# Reshaping a minibinder for a GNAT family N-acetyltransferase

The starting design is a 78-residue helical minibinder. Its first two helices and their connecting loop sit against the N-terminal stretch and C-terminal helix of the target, a GNAT family N-acetyltransferase from Actinomycetes.

Target sequence: MEPVEINAGTWYLRALRADDRVDDRPALADLGEHRADYVSALAAQWDSDALYSWAVCEPTTGELLAEVTLDPATRTVTTRARPGHEQAGQTGADAVQRFAAAMLG

Starting binder: DEHRENLLTIVSYLVQARNNGRTSFFAKAKKKFLEIAREYGFTKEEVREIFEEGRSNYNSEILKAIVDQVMEEVLAEL

Backbone model:
């Protein structure tokens, strides 16, 4: 399906981007993710319903603080938070779990 | 009630999707809302109450108006 955005209190969840306006790859490097095609691969997985993925963003900066993924077949939610942003990661994961319960249940 | 909480959550997705012009996701979320409401026997009055609860979470008159618009669409299809 097309990527969807989620508001989670003070946090904003959006699809990962690597374009001229927003480039998540520097923040992904902090998570140990260095593949140049990673973001485009995630976009293809959204389109095929193979895996859903979100950047948990601080709303004033738009900076990716954590990554949350949802496997829609298993409803497995996984998160990776940048150092010091574990709470943002957990809040994002909770929001994605509510999305899975409501939309996939 | 788990199903009521799911319906309330989907209200937030419908309002956000309408406000952001996400028409494909809006259609999916509305379909899911109607499926749950029908399967678990929610009445039109119970659905109205759920939308009113979702409405109360917004301070924006624009978002409140979107809640009211979406509620009438859902009730008409239920």
């Amino acid at each position: 399906m097309e990527p969807v955005e989620i508001n989670a209190g003070t946090w904003y969840l959006r699809a990962l981007r690597a374009d001229d306006r927003v480039d998540d790859r520097p923040a992904l490097a902090d998570l140990g993710e260095h593949r140049a095609d990673y973001v485009s691969a995630l976009a293809a997985q959204w389109d095929s319903d193979a895996l859903y993925s979100w950047a948990v963003c601080e709303p004033t900066t738009g900076e990716l603080l954590a990554e949350v993924t949802l496997d829609p077949a298993t409803r497995t939610v996984t998160t990776r938070a940048r150092p010091g942003h574990e709470q943002a990661g957990q809040t994002g994961a909770d929001a994605v779990q509510r999305f899975a319960a409501a939309m996939l249940g | 009630d788990e199903h009521r909480e799911n319906l309330l959550t989907i209200v937030s997705y419908l309002v956000q999707a309408r406000n952001n012009g996400r028409t494909s996701f809006f259609a999916k979320a509305k379909k899911k809302f109607l499926e749950i409401a029908r399967e678990y026997g929610f009445t039109k009055e119970e659905v109205r109450e759920i939308f009113e609860e979702g409405r109360s979470n917004y301070n924006s008159e624009i978002l409140k108006a979107i809640v009211d618009q979406v509620m009438e669409e859902v009730l008409a299809e239920l």

On binder helix 1, Asn6, Thr9, Ile10 and Tyr13 cover a hydrophobic patch formed by target Phe99, Ala102 and Met103. Phe25, Ala29 and Lys32 join them from helix 2. Binder Gln16 hydrogen-bonds to target Glu5 and Asn7, and loop residue Arg22 forms a salt bridge with that glutamate.

All structures and effects on binding here are computed predictions, not measurements. Each round alters the template, the best design so far.

## Round 1: N20R, R22K

Q: What do N20R in helix 1 and R22K in the loop do?

A: The variant is predicted to bind more tightly and becomes the template. Asn20 had no steady contact, whereas Arg20 takes over the salt bridge to target Glu5. Lys22 instead meets target Glu2 and the Pro3 backbone. Spreading positive charge along this acidic stretch probably helps.

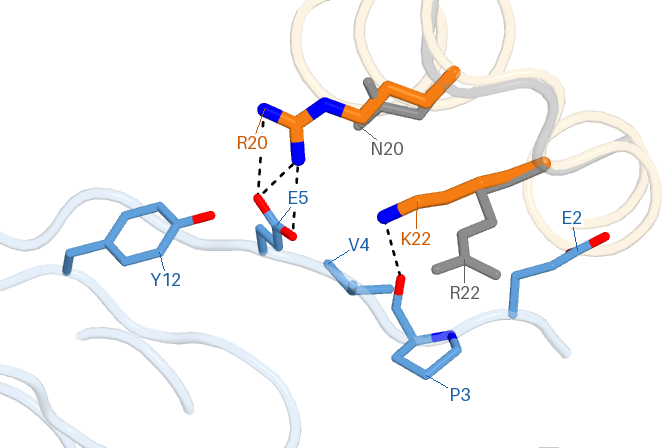
N20R and R22K near target Glu2, Pro3 and Glu5, with old side chains gray, new ones orange and target residues blue. Throughout, dashed lines are the polar contacts of just the one model drawn; the discussion ignores those that don't recur across predictions.

## Round 2: N6A, K32F

Q: How do the nonpolar substitutions N6A and K32F fare?

A: Predicted binding is far weaker, and no reliable pose emerges. Asn6 lay against target Ala102, while Lys32 touched target Met103 and hydrogen-bonded to the Gly105 backbone. A phenyl ring cannot donate that bond, which may contribute.

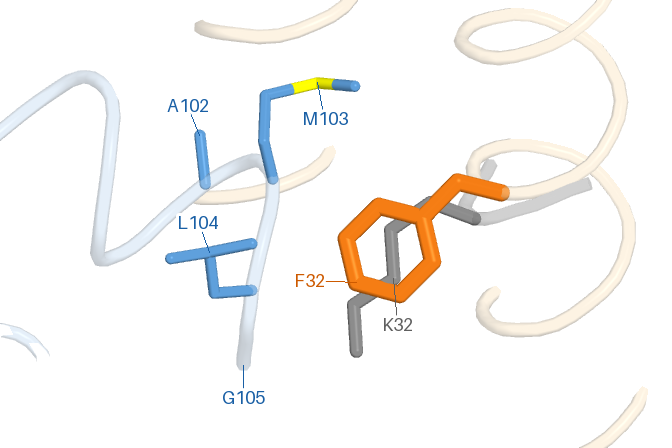
K32F beside target Met103 and Gly105.

## Round 3: S24E, A29R

Q: What if S24E and A29R add charges to helix 2?

A: This design is predicted to bind much more weakly, and its placement is uncertain. Ser24 contacted target Met1 and Glu2, and Ala29 rested on target Met103. Glutamate may repel Glu2, and arginine may crowd Met103.

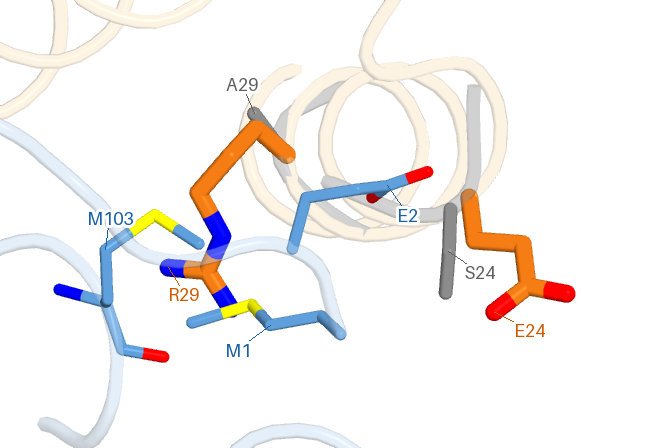
S24E and A29R with target Met1, Glu2 and Met103.

## Round 4: N6P, K22V

Q: What follows from N6P and K22V?

A: Much weaker binding is predicted. Pro6 still touches target Ala102, but Val22 only grazes target Glu2 and loses lysine's bond to Pro3. That loss, or proline straining helix 1, could be responsible.

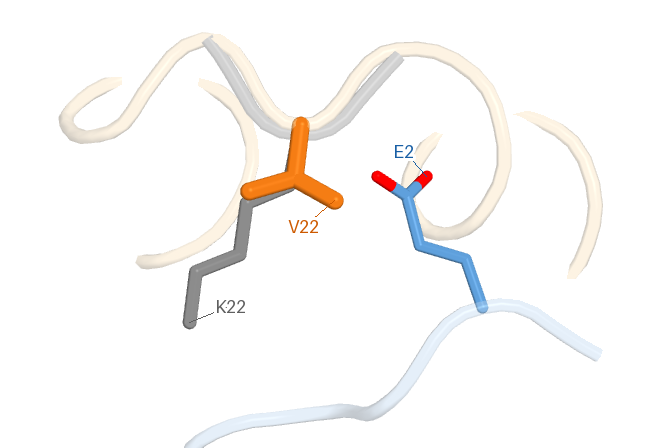
K22V beside target Glu2.

## Round 5: S24W, F25Y

Q: How does helix 2 take the larger S24W and F25Y?

A: The variant is expected to bind far more weakly. Trp24 contacts target Glu2 and Val4, but Tyr25 keeps only Val4, giving up target Met1 and Glu2. Binder Lys22 also loses its contacts, suggesting that the bulk displaces the loop.

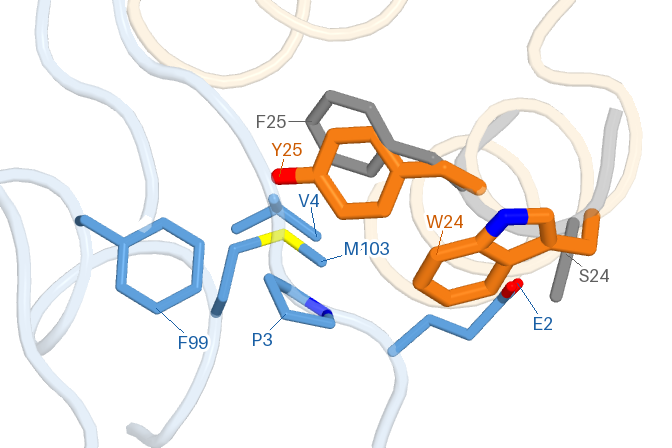
S24W and F25Y near target Glu2, Val4 and Phe99.

## Round 6: K22N, K28A

Q: What happens when K22N and K28A replace two lysines?

A: Computed binding weakens sharply. Asn22 loses the bond to target Pro3, and Ala28 in helix 2 loses both packing with target Met1 and a salt bridge to target Asp49. The shorter side chains probably lack the reach.

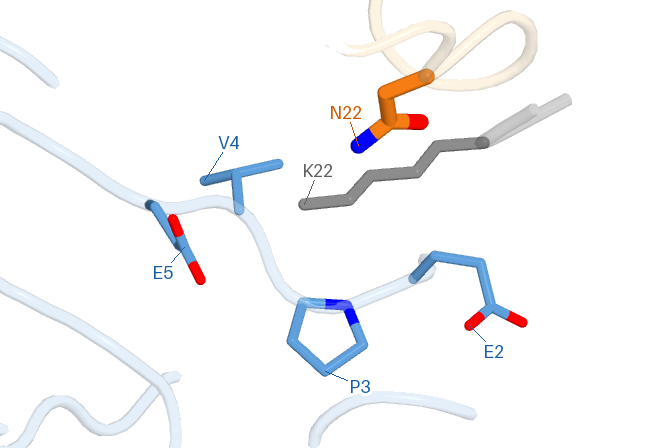
K22N alongside target Glu2 through Glu5.

## Round 7: I10F, G21K, T23Y, K32I

Q: What is the joint effect of I10F, G21K, T23Y and K32I?

A: The design is predicted to bind far more weakly. In the template, Ile10 meets target Ala102, Gly21 and Thr23 lie by target Glu2, and Lys32 bonds to target Gly105. With no dependable pose for the variant, the cause stays open.

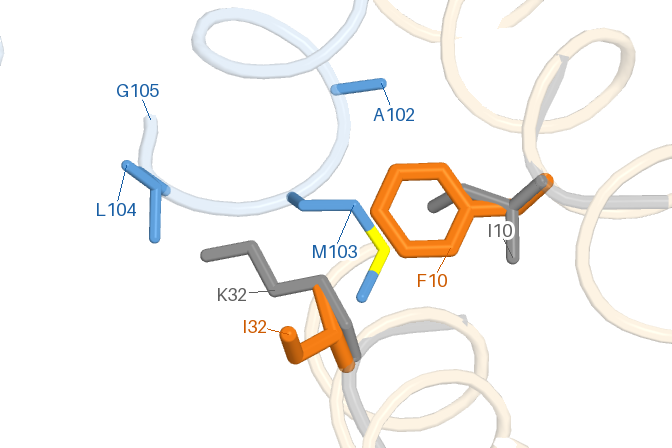
I10F and K32I near target Ala102, Met103 and Gly105.

## Round 8: Q16T, K22R, S24A, I62R

Q: Where do Q16T, K22R, S24A and I62R lead?

A: They lead to weaker predicted binding. Thr16 trades target Glu5 for Asn7, Arg22 gains a salt bridge to Glu5, and Ala24 keeps its backbone bond to target Glu2 but leaves Met1. Position 62, in helix 4, has no steady contact before or after. These mixed changes offer no clear explanation.

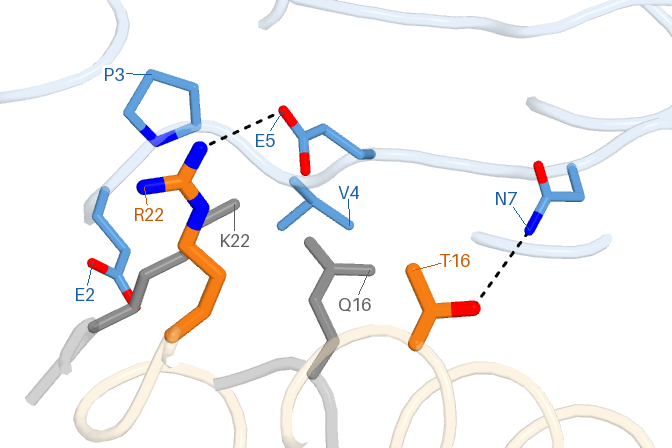
Q16T and K22R with target Glu2, Glu5 and Asn7.

## Round 9: Y13W, A29R

Q: What comes of enlarging two side chains with Y13W and A29R?

A: The result is predicted to bind much more weakly and cannot be placed with confidence. Tyr13 lay on target Phe99 and Met103, and Ala29 on Met103, so either replacement might overfill the patch.

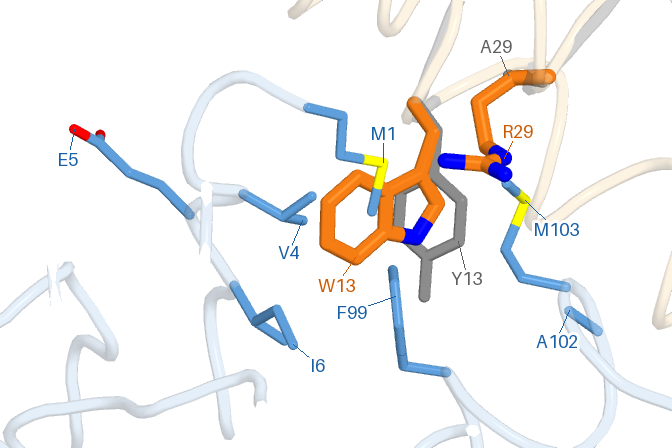
Y13W and A29R around target Phe99 and Met103.

## Round 10: Y13L, Q16T, K22R, K32R

Q: How do Y13L, Q16T, K22R and K32R fare together?

A: This variant is predicted to bind more tightly, and all four substitutions enter the template. Leu13 retains packing on target Phe99 and Met103. Thr16 touches target Glu5 without glutamine's hydrogen bond, while Arg22 exchanges its bond to target Pro3 for a salt bridge to Glu5. Arg32 bonds to the target backbone at Ala102 instead of Gly105.

Binder Thr9 and Ile10 also gain target Arg98 and Met103, respectively, perhaps because leucine lets helix 1 settle closer. Q16T and K22R also appeared in round 8, hinting that Y13L or K32R matters, though neither is isolated.

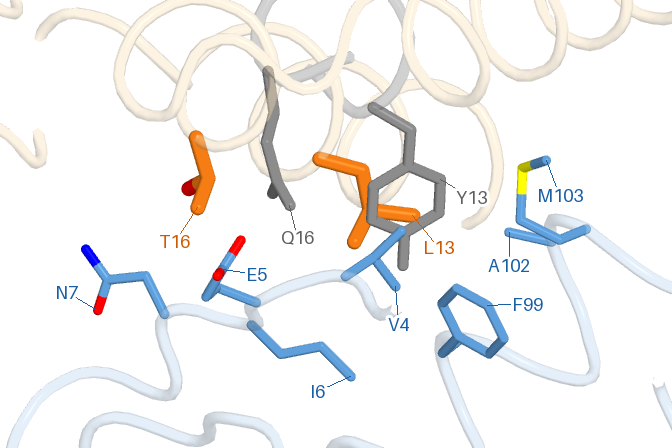
Y13L and Q16T near target Glu5, Phe99 and Met103.

## Round 11: N6D, R22E, F25Y, K28M

Q: What if N6D, R22E, F25Y and K28M make the binder more negative?

A: It is predicted to bind far more weakly. Asp6 and Met28 maintain packing, but Glu22 loses target Glu2 and Glu5, plausibly through repulsion. Tyr25 also sheds target Met1, Glu2 and Met103.

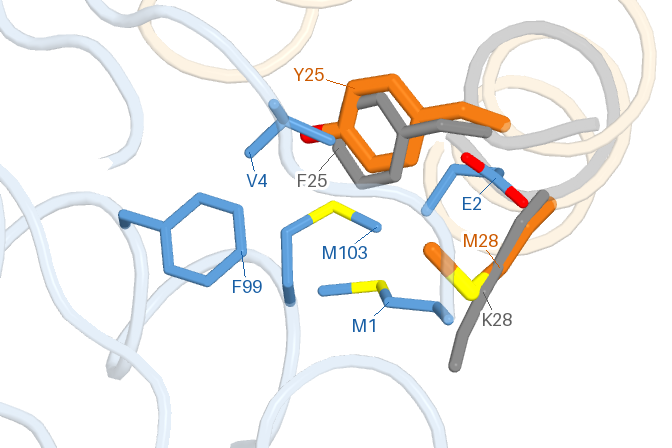
F25Y and K28M with target Met1, Val4 and Met103.

## Round 12: F25G, K28R

Q: What results from F25G and K28R?

A: Predicted binding is about the same, so the template stays. Gly25 gives up phenylalanine's broad packing across target Met1, Glu2, Val4, Phe99 and Met103. Arg28 adds target Met1 and Arg20 reaches target Tyr12, which may compensate.

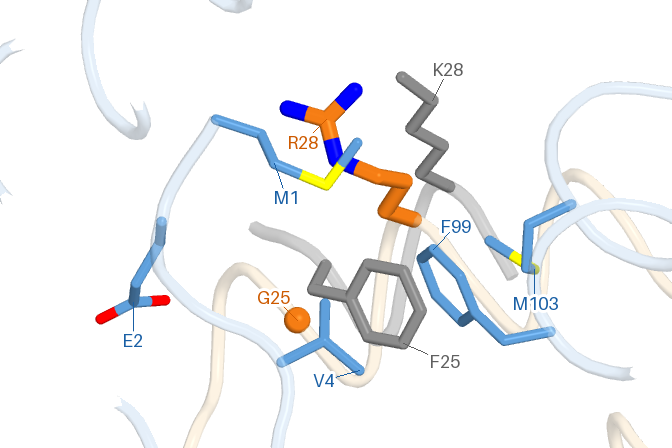
F25G and K28R beside target Met1, Phe99 and Met103.

## Round 13: R22Q, K28E

Q: How does the design respond to R22Q and K28E?

A: It is expected to bind about as tightly, and the template is kept. Glu28 withdraws to the edge of target Met103. Gln22 replaces the salt bridge with hydrogen bonds to the target backbone at Pro3 and Glu5, apparently a fair exchange.

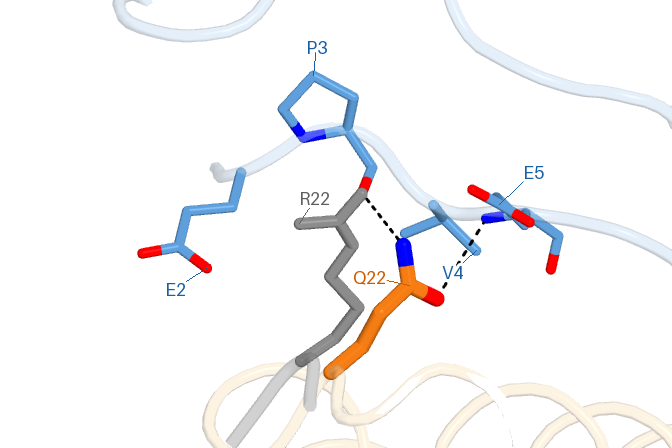
R22Q alongside target Pro3 and Glu5.

## Round 14: T23S, R32W

Q: What do T23S and R32W do in helix 2?

A: Modelled binding becomes far weaker, with no trustworthy pose. Thr23 only brushed target Glu2, so suspicion falls on losing Arg32, which bonded to target Ala102 and lay against Met103.

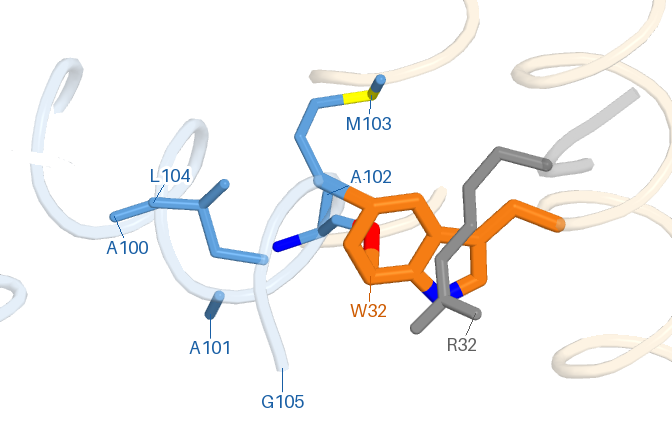
R32W near target Ala102 and Met103.

## Round 15: L13V, F25Y

Q: What is the effect of L13V with F25Y?

A: The variant is predicted to bind much more weakly, and its pose is unresolved. Leu13 and Phe25 both covered target Phe99 and Met103. Valine may fall short of them, and tyrosine's hydroxyl may suit the nonpolar surface poorly.

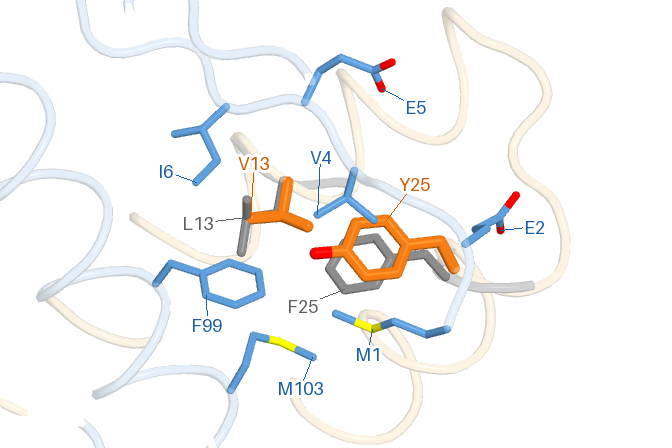
L13V and F25Y with target Val4, Phe99 and Met103.

## Round 16: F25M, R32W

Q: How does F25M pair with R32W?

A: Far weaker binding is expected, with no convincing placement. Both Phe25's ring packing and Arg32's bond to target Ala102 are removed. Tryptophan, shared with round 14, is the likelier cause but is never tested alone.

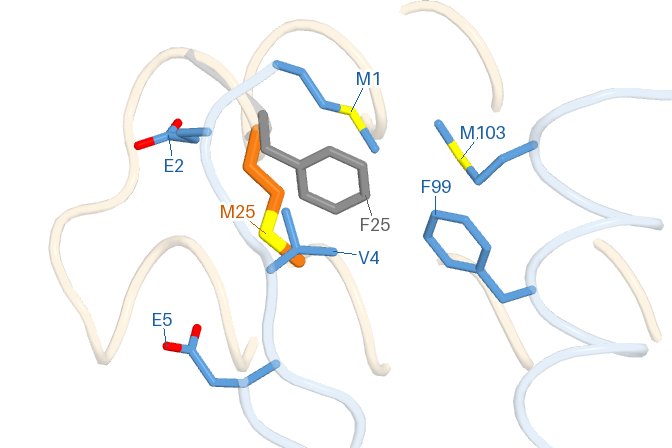
F25M among target Met1, Val4 and Phe99.

## Round 17: T16H, A29P, I36V, Y58E

Q: What happens with T16H, A29P, I36V and Y58E?

A: This design is predicted to bind far more weakly. His16 shifts from target Glu5 to Asn7, while positions 36 and 58 lose only glancing contacts. Pro29 still touches target Met103 but may distort helix 2.

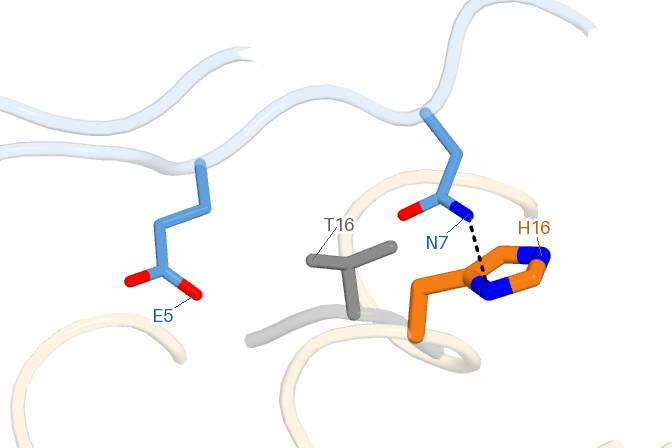
T16H beside target Glu5 and Asn7.

## Round 18: I10R, T23V, F25S, R32N

Q: What do I10R, T23V, F25S and R32N produce?

A: Predicted binding falls steeply, and the pose is unreliable. Thr23 made little contact, but Ile10, Phe25 and Arg32 all leaned on target Met103. Charged or short polar replacements probably cover it poorly.

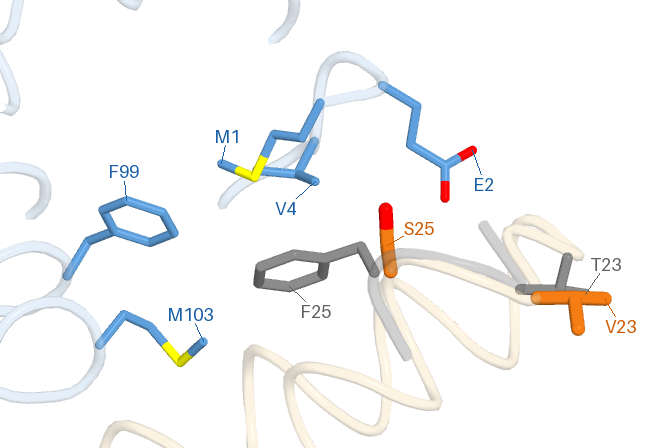
T23V and F25S near target Glu2, Val4 and Met103.

## What the target wants

The best design is the round 10 template, predicted to bind far more tightly than the start. It carries Y13L, Q16T, N20R and K32R, with position 22 back to arginine.

Final binder: DEHRENLLTIVSLLVTARNRGRTSFFAKAKKRFLEIAREYGFTKEEVREIFEEGRSNYNSEILKAIVDQVMEEVLAEL

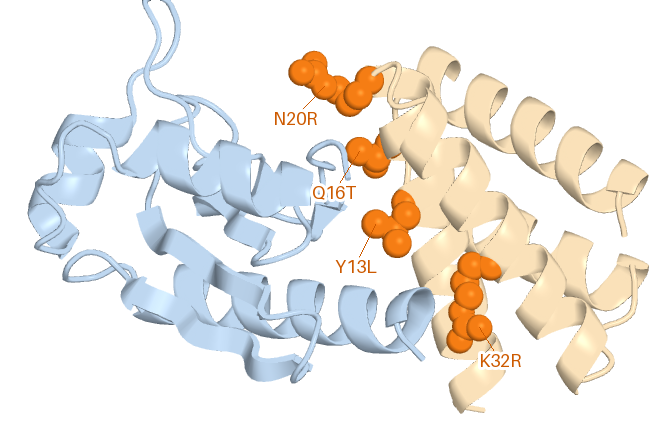
The final complex, with the target pale blue, the binder pale orange and side chains that differ from the start as orange spheres.

The predictions favor nonpolar cover for target Phe99, Ala102 and Met103, supplied by binder Ile10, Leu13 and a small Ala29. At binder position 32, they favor arginine or lysine, which can lie along Met103 and donate a hydrogen bond to the target backbone. Phe25 packs widely, though it is dispensable alongside K28R.

Facing target Glu2 and Glu5, they favor Arg20 and a long hydrogen-bond donor at position 22: arginine, lysine or glutamine.

They disfavor short or acidic residues at binder position 22, tyrosine at 25, arginine at 29, aromatics at 32 and proline in the contacting helices. Every round combines substitutions, so these individual preferences remain inferences.